Student: The target is a Smr/MutS family protein from Chitinophagaceae, possibly just one domain of it.
Its sequence: MAKIKVDLHDIYNNSKAIDNALMQAFEEAIEKKISEVEIIPGKGSGQLKKKVQRFLHLPHIKPLYHRIENDSKNFGRLFVYFKF
The starting minibinder: MEEEFERLEEEVAYKLGFLHLMLMRAMKNAPDAEEVEKALEEGYEKLREYLRKAGPSAYRDALELIDRLKEEFERSQ

In silico complex, binder last:
């Protein structure tokens, strides 16, 4: 099963690039019916992780996925699972 | 009736959410992208509220419209 990985650590200070990367990953997952997206916010403050959580809870984004899983032990990675 | 309505609402939320996502990606570099983003978010909530009040036939019509808009948008890309 294919999986999309979104690594945000190189673009953490570019809000537009982060939004585009997240939106692109969601569009690709849905179009190709890829059931898992791994989001890697990187080390540092919790602000990037908060931004990702805000994106995931947007009214137009929330209906698109089935569930989220946090992995606090692995640099705060987030996993988004889709049902097709 | 209530079960059918809930299914239609969920399907509209999904399809409209995806169309919204596609539009946001297409417009992200436009000079007025922030204004467009705000308008889309406000419109998304208002449209869903309106459809909820209008009933199942409005949802079915909306699904057909959303599909057509998505196809036209993809063709223009």
């Amino acid at each position: 099963m294919a999986k999309i990985k979104v690594d945000l650590h190189d673009i953490y200070n570019n809000s537009k690039a982060i939004d585009n990367a997240l939106m692109q990953a969601f569009e690709e997952a849905i179009e190709k019916k890829i059931s898992e997206v791994e989001i890697i916010p990187g080390k540092g403050s919790g602000q990037l992780k908060k931004k990702v959580q805000r994106f995931l809870h947007l009214p137009h984004i929330k209906p698109l996925y089935h569930r989220i899983e946090n992995d606090s032990k692995n640099f705060g990675r987030l996993f988004v699972y889709f049902k097709f | 009736m209530e079960e059918e309505f809930e299914r239609l609402e969920e399907e509209v939320a999904y399809k409209l959410g995806f169309l919204h996502l596609m539009l946001m990606r297409a417009m992200k570099n436009a000079p007025d992208a922030e204004e467009v983003e705000k308008a889309l978010e406000e419109g998304y909530e208002k449209l869903r509220e309106y459809l909820r009040k209008a009933g199942p036939s409005a949802y079915r019509d909306a699904l057909e419209l959303i599909d057509r808009l998505k196809e036209e948008f993809e063709r223009s890309q």
Where do they meet?

Tutor: On a mostly helical target surface. M23, F26, I30, P63 and L64 offer nonpolar patches, K16, N20 and E27 polar groups, and a loop runs from L58 to I61. All structures and binding effects here come from computation, not measurement. Swaps are made in the binder's best version so far, the template.

Student: Claim: the M24E, E72A mutant binds better than the start. Agree or disagree?

Tutor: Agree, it's predicted to, and becomes the template. Binder M24 only grazes target M23, whereas E24 packs against it and hydrogen-bonds to target H60. Binder position 72 makes no steady contact either way, so E24 is the likelier cause.

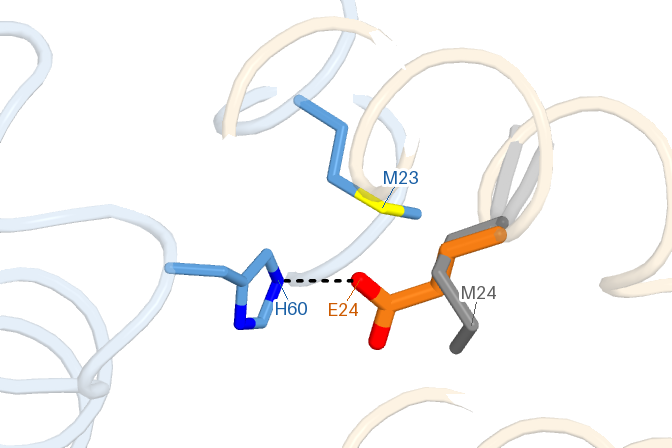
M24E beside target M23 and H60, with the old side chain gray, the new orange and target residues blue. In every panel, a dashed line is a polar contact in that particular model; the text follows the consensus of the predictions, so the two can differ.

Student: Should I expect H20A with K28S to boost binding?

Tutor: Yes, a boost is predicted, and both carry forward. Binder A20 still meets target H60. Binder K28 merely rests against target N20, but S28 hydrogen-bonds to it and makes a backbone hydrogen bond with target K16. Smaller side chains may allow a closer fit, as binder L21 now reaches target I61.

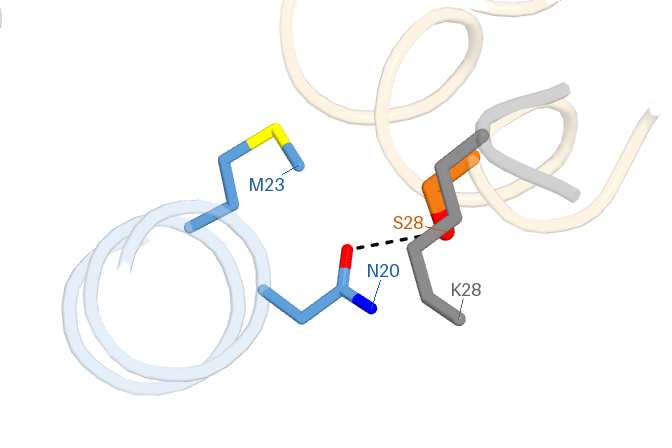
K28S beside target N20 and M23.

Student: Is binding impaired by A13R with E37R?

Tutor: Yes, severely in the prediction, so neither stays. Binder R13 touches target P63, as alanine does. R37 removes a like-charge pairing with target D19 but finds no steady partner, and binder L21 loses target I61. These contacts hardly explain so large a drop.

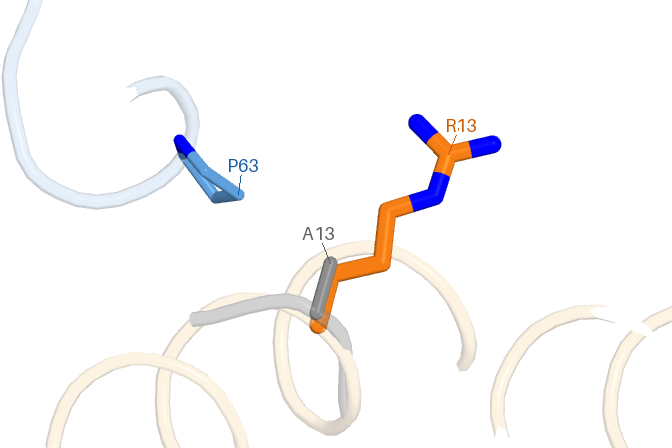
A13R beside target P63.

Student: Claim: S28G with E37R beats the template.

Tutor: Disagree; modelled binding is worse. Binder G28 loses the hydrogen bonds to target K16 and N20, and R37 again has no steady partner. Either swap could be responsible.

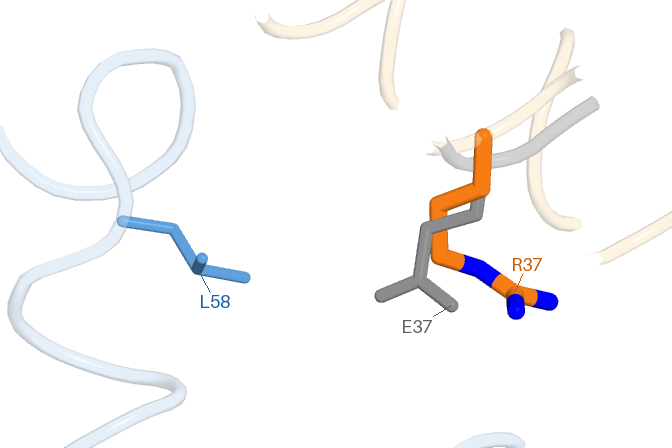
E37R beside target L58.

Student: Will N29E with E41W boost binding?

Tutor: No, expect a steep decline. Binder position 29 stays peripheral. W41 extends the old glutamate's contact with target P59 to L58 and H60, but binder L21 loses target I61. The bulky ring may prop the surfaces apart.

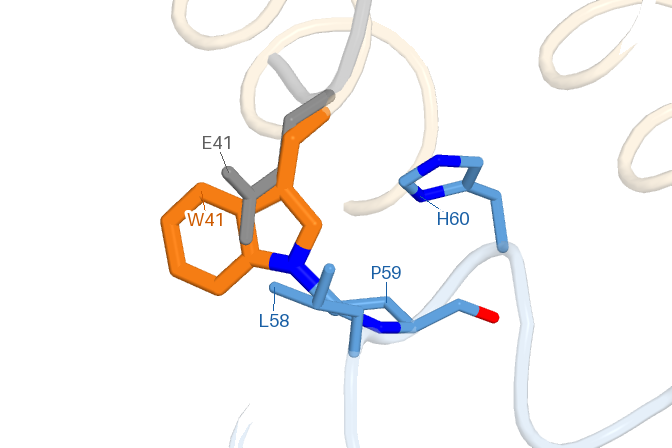
E41W beside target L58, P59 and H60.

Student: Is binding impaired by Y14F with E41A?

Tutor: Not at all; it's predicted to improve, making this the template. Without its hydroxyl, binder F14 keeps target L64 and adds I30, both nonpolar. A41 still meets target P59, while binder E37 gains target L58 and binder Y44 gains target P63. Shedding polar groups near these greasy patches plausibly helps, though neither swap is isolated.

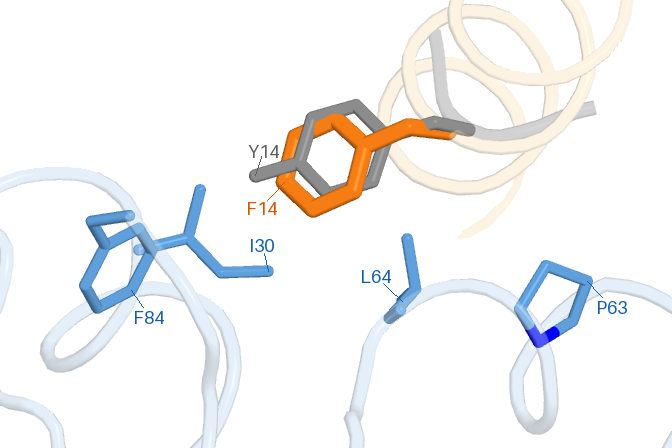
Y14F beside target I30, P63, L64 and F84.

Student: Claim: R25W with S28A makes a better binder.

Tutor: Disagree; it's predicted to be far worse, with no reliable placement on the target. In the template, binder R25 lies along target M23 and Q24 and forms a salt bridge with E27. Tryptophan can't supply that charge, and alanine lacks S28's hydroxyl.

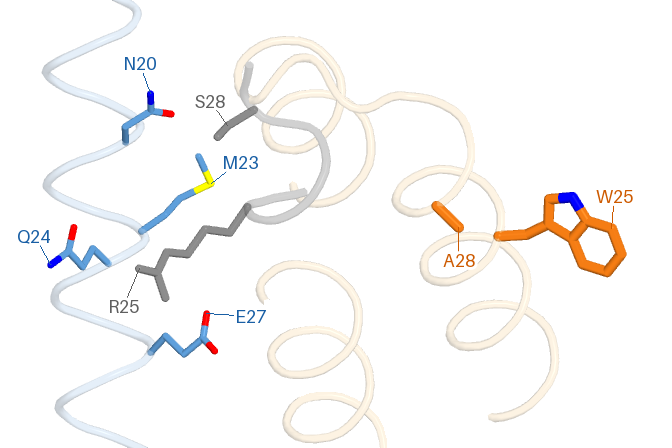
R25W and S28A overlaid on the template's pose, with target N20, M23, Q24 and E27.

Student: Should I expect a boost from F18L with S28A?

Tutor: No, expect little change, so the template stands. Binder L18 keeps target I30 but loses E27, and A28 trades its hydrogen bonds for glancing contacts. Those bonds thus look dispensable, which points to R25W as the previous mutant's main problem.

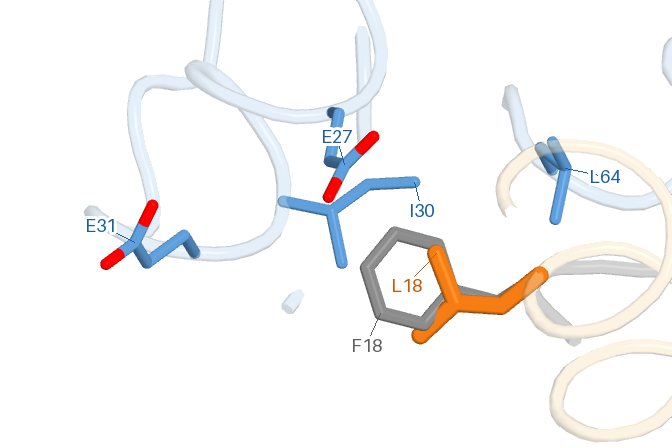
F18L beside target E27, I30, E31 and L64.

Student: Do A30G and Y44R impair binding?

Tutor: Yes, the predicted loss is large, and no convincing complex forms. Binder A30 only brushes target K16, but Y44 covers target P59, H60 and P63. Flexible, charged arginine probably replaces that ring poorly, though glycine could also loosen the binder's loop.

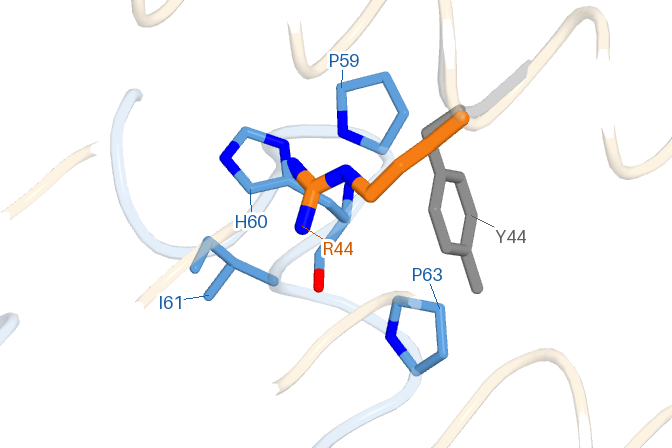
Y44R overlaid on the template's pose, with target P59, H60, I61 and P63.

Student: Claim: E37G with Y44H improves on the template.

Tutor: Disagree; computed binding falls. Binder G37 gives up target L58 and the template's salt bridge to target R54. H44 hydrogen-bonds to target P59's backbone but no longer reaches P63, and binder L21 slips off target I61 and L64. The new bond apparently can't repay those losses.

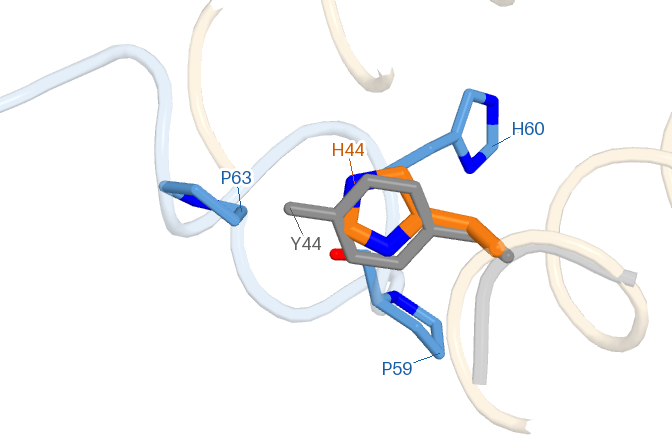
Y44H beside target P59, H60 and P63.

Student: Might F14Y with L21E boost binding?

Tutor: No, expect a sharp decline, with no dependable binding position. Binder L21 nestles among target M23, F26, E27, I61 and L64, where glutamate would bury a charge beside another acid. That is the likelier culprit, since earlier templates dock with Y14.

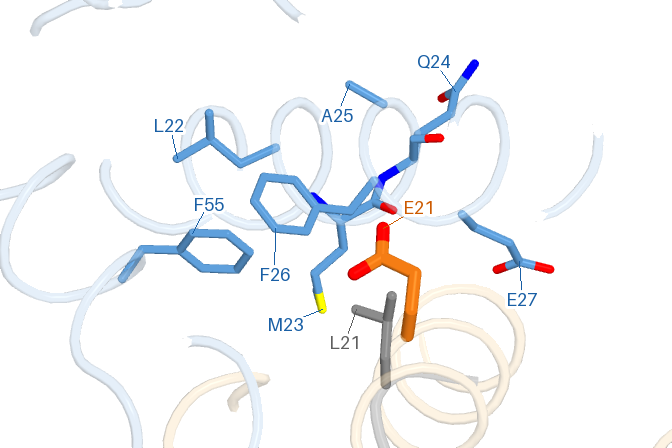
L21E overlaid on the template's pose, with target residues including M23, F26 and E27.

Student: Is binding impaired by F14A with A20T?

Tutor: Yes, it's predicted to weaken. Binder T20 keeps target H60, but A14 loses target I30 and scarcely reaches L64, which binder L21 also loses. Alanine seems too short to cover this nonpolar patch.

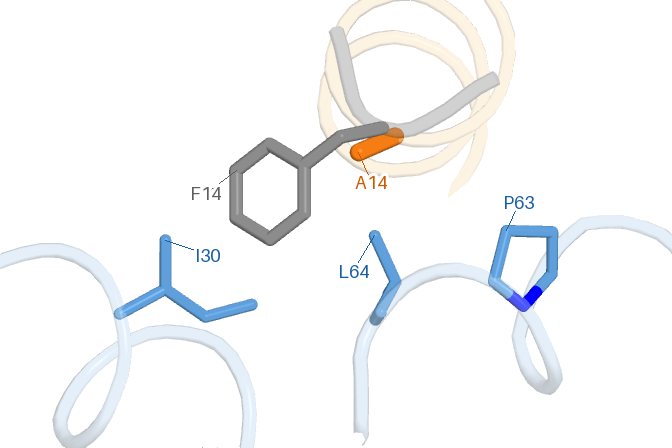
F14A beside target I30, P63 and L64.

Student: Claim: the G17T, L21Y mutant is the better binder.

Tutor: Disagree; it's modelled as much worse and finds no credible fit. Binder G17 lies near target H60 and L64, where threonine may lack room, and tyrosine may overfill L21's pocket.

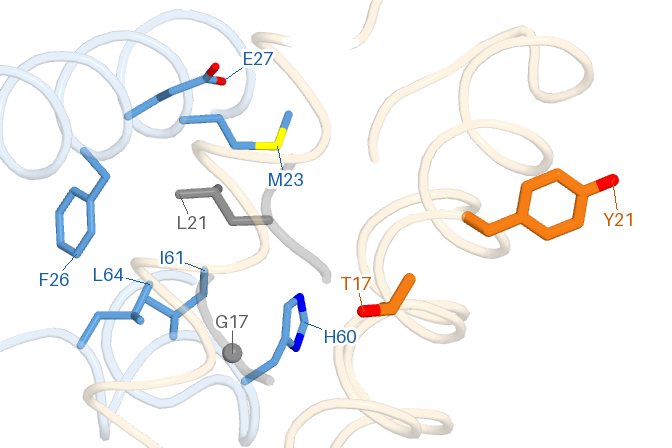
L21Y and G17T overlaid on the template's pose, with target M23, F26, E27, H60, I61 and L64.

Student: Should F18Y with A30S boost binding?

Tutor: No, expect about the same, and neither is kept. Binder Y18 meets target E27 and I30 just as phenylalanine does, and S30 gives up only a faint touch on target K16.

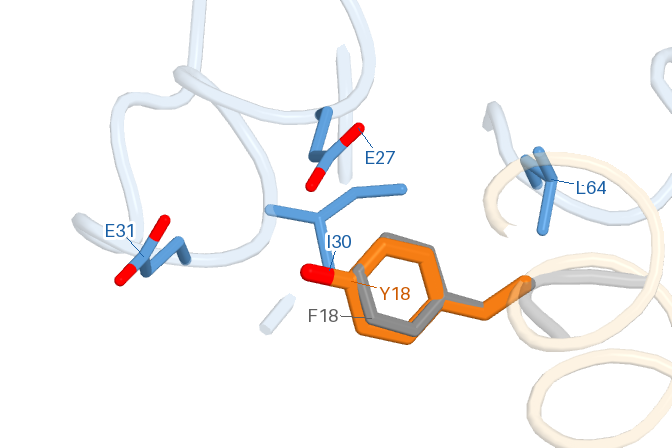
F18Y beside target E27, I30, E31 and L64.

Student: Do F18V and Y44H impair binding?

Tutor: Yes, predicted binding drops. Binder V18 keeps target I30 but loses E27, as the tolerated leucine does, and binder F14 loses target I30. H44 again misses target P63, while binder L21 loses target I61 and L64. That repeated pattern casts suspicion on Y44H.

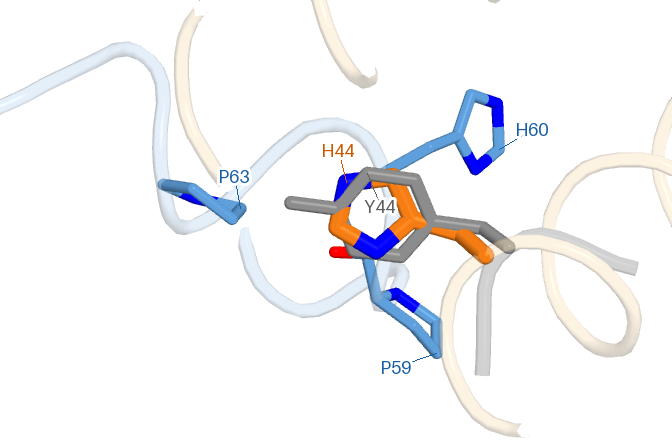
Y44H beside target P59, H60 and P63.

Student: Claim: G17S with E24F outdoes the template.

Tutor: Disagree; it's computed to bind far worse. Binder F24 keeps target M23 but can't hydrogen-bond to H60. S17 presses on target H60, P63 and L64, which glycine hardly contacts, perhaps acting as a wedge: binder L21 loses target I61 and L64, and binder E37's salt bridge breaks.

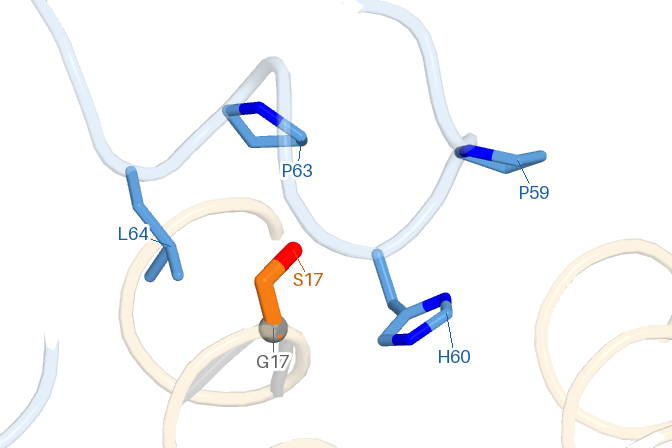
G17S beside target P59, H60, P63 and L64.

Student: Can I expect a boost from A13I with F18Y?

Tutor: No, expect no real change, so the template stays. Binder I13 touches target P63 more fully than alanine, and Y18 adds a hydrogen bond to target E31, while binder L21 loses target E27. Extra contacts at the rim seem to buy little.

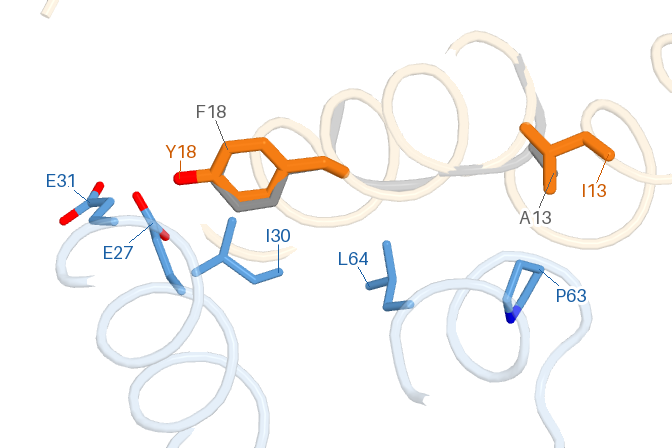
F18Y and A13I beside target E27, I30, E31, P63 and L64.

Student: Is binding impaired by F14W with G17D?

Tutor: Yes, heavily in the prediction, leaving no trustworthy arrangement. Tryptophan may be too large for binder F14's place on target I30 and L64, and aspartate adds bulk and charge where binder G17 approaches target L64.

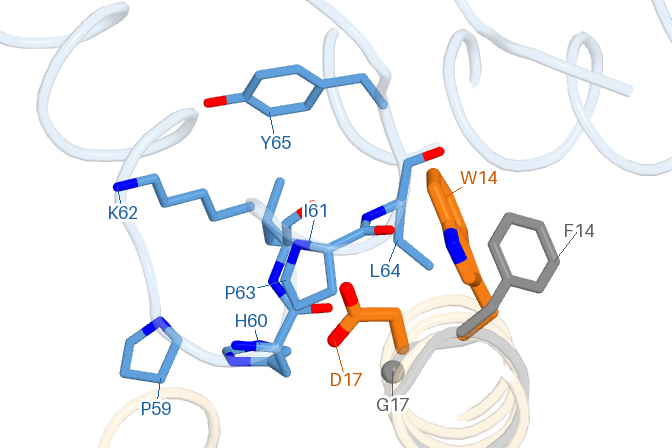
F14W and G17D overlaid on the template's pose, with target P59 through Y65.

Student: Claim: L21W with N29D binds better than the template.

Tutor: Disagree; predicted binding is far worse, with no settled docking position. Binder N29 only skims target K16 and N20, so the likelier cause is tryptophan crowding L21's pocket around target M23 and F26.

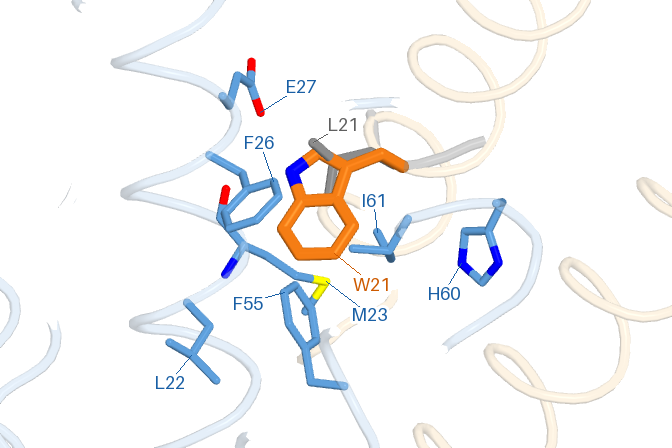
L21W overlaid on the template's pose, with target residues including M23, F26 and I61.

Student: Which design is best overall?

Tutor: The one carrying Y14F, H20A, M24E, K28S, E41A and E72A. It is predicted to bind far better than the start, with a confidently modelled interface.
Its sequence: MEEEFERLEEEVAFKLGFLALMLERAMSNAPDAEEVEKALAEGYEKLREYLRKAGPSAYRDALELIDRLKEAFERSQ

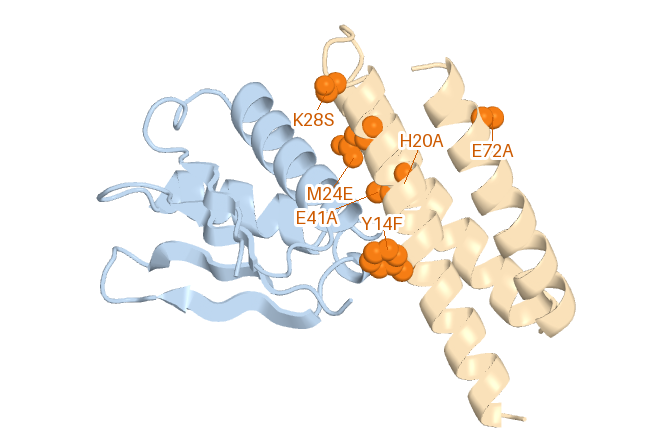
The final complex, with the target pale blue, the binder pale orange and changed side chains as orange spheres.

Student: So what does this target want from a binder?

Tutor: The predictions favor a snug nonpolar core: binder L21 among target M23, F26, I61 and L64, binder F14 on target I30 and L64, and binder Y44 across target P59, H60 and P63. Nearby, they favor small binder residues, glycine at 17 and alanine at 20 and 41. Around that core they favor polar partners: binder R25 for target E27, binder E24 for target H60, and binder E37 for target R54. Binder position 18 tolerates phenylalanine, leucine or tyrosine, and 28 serine or alanine.

They disfavor charge or large rings at binder position 21, any side chain tried at 17, much more or less bulk at 14, tryptophan at 25 or 41, and replacing E37 or Y44. Since the swaps come in pairs, each single-position preference remains an inference.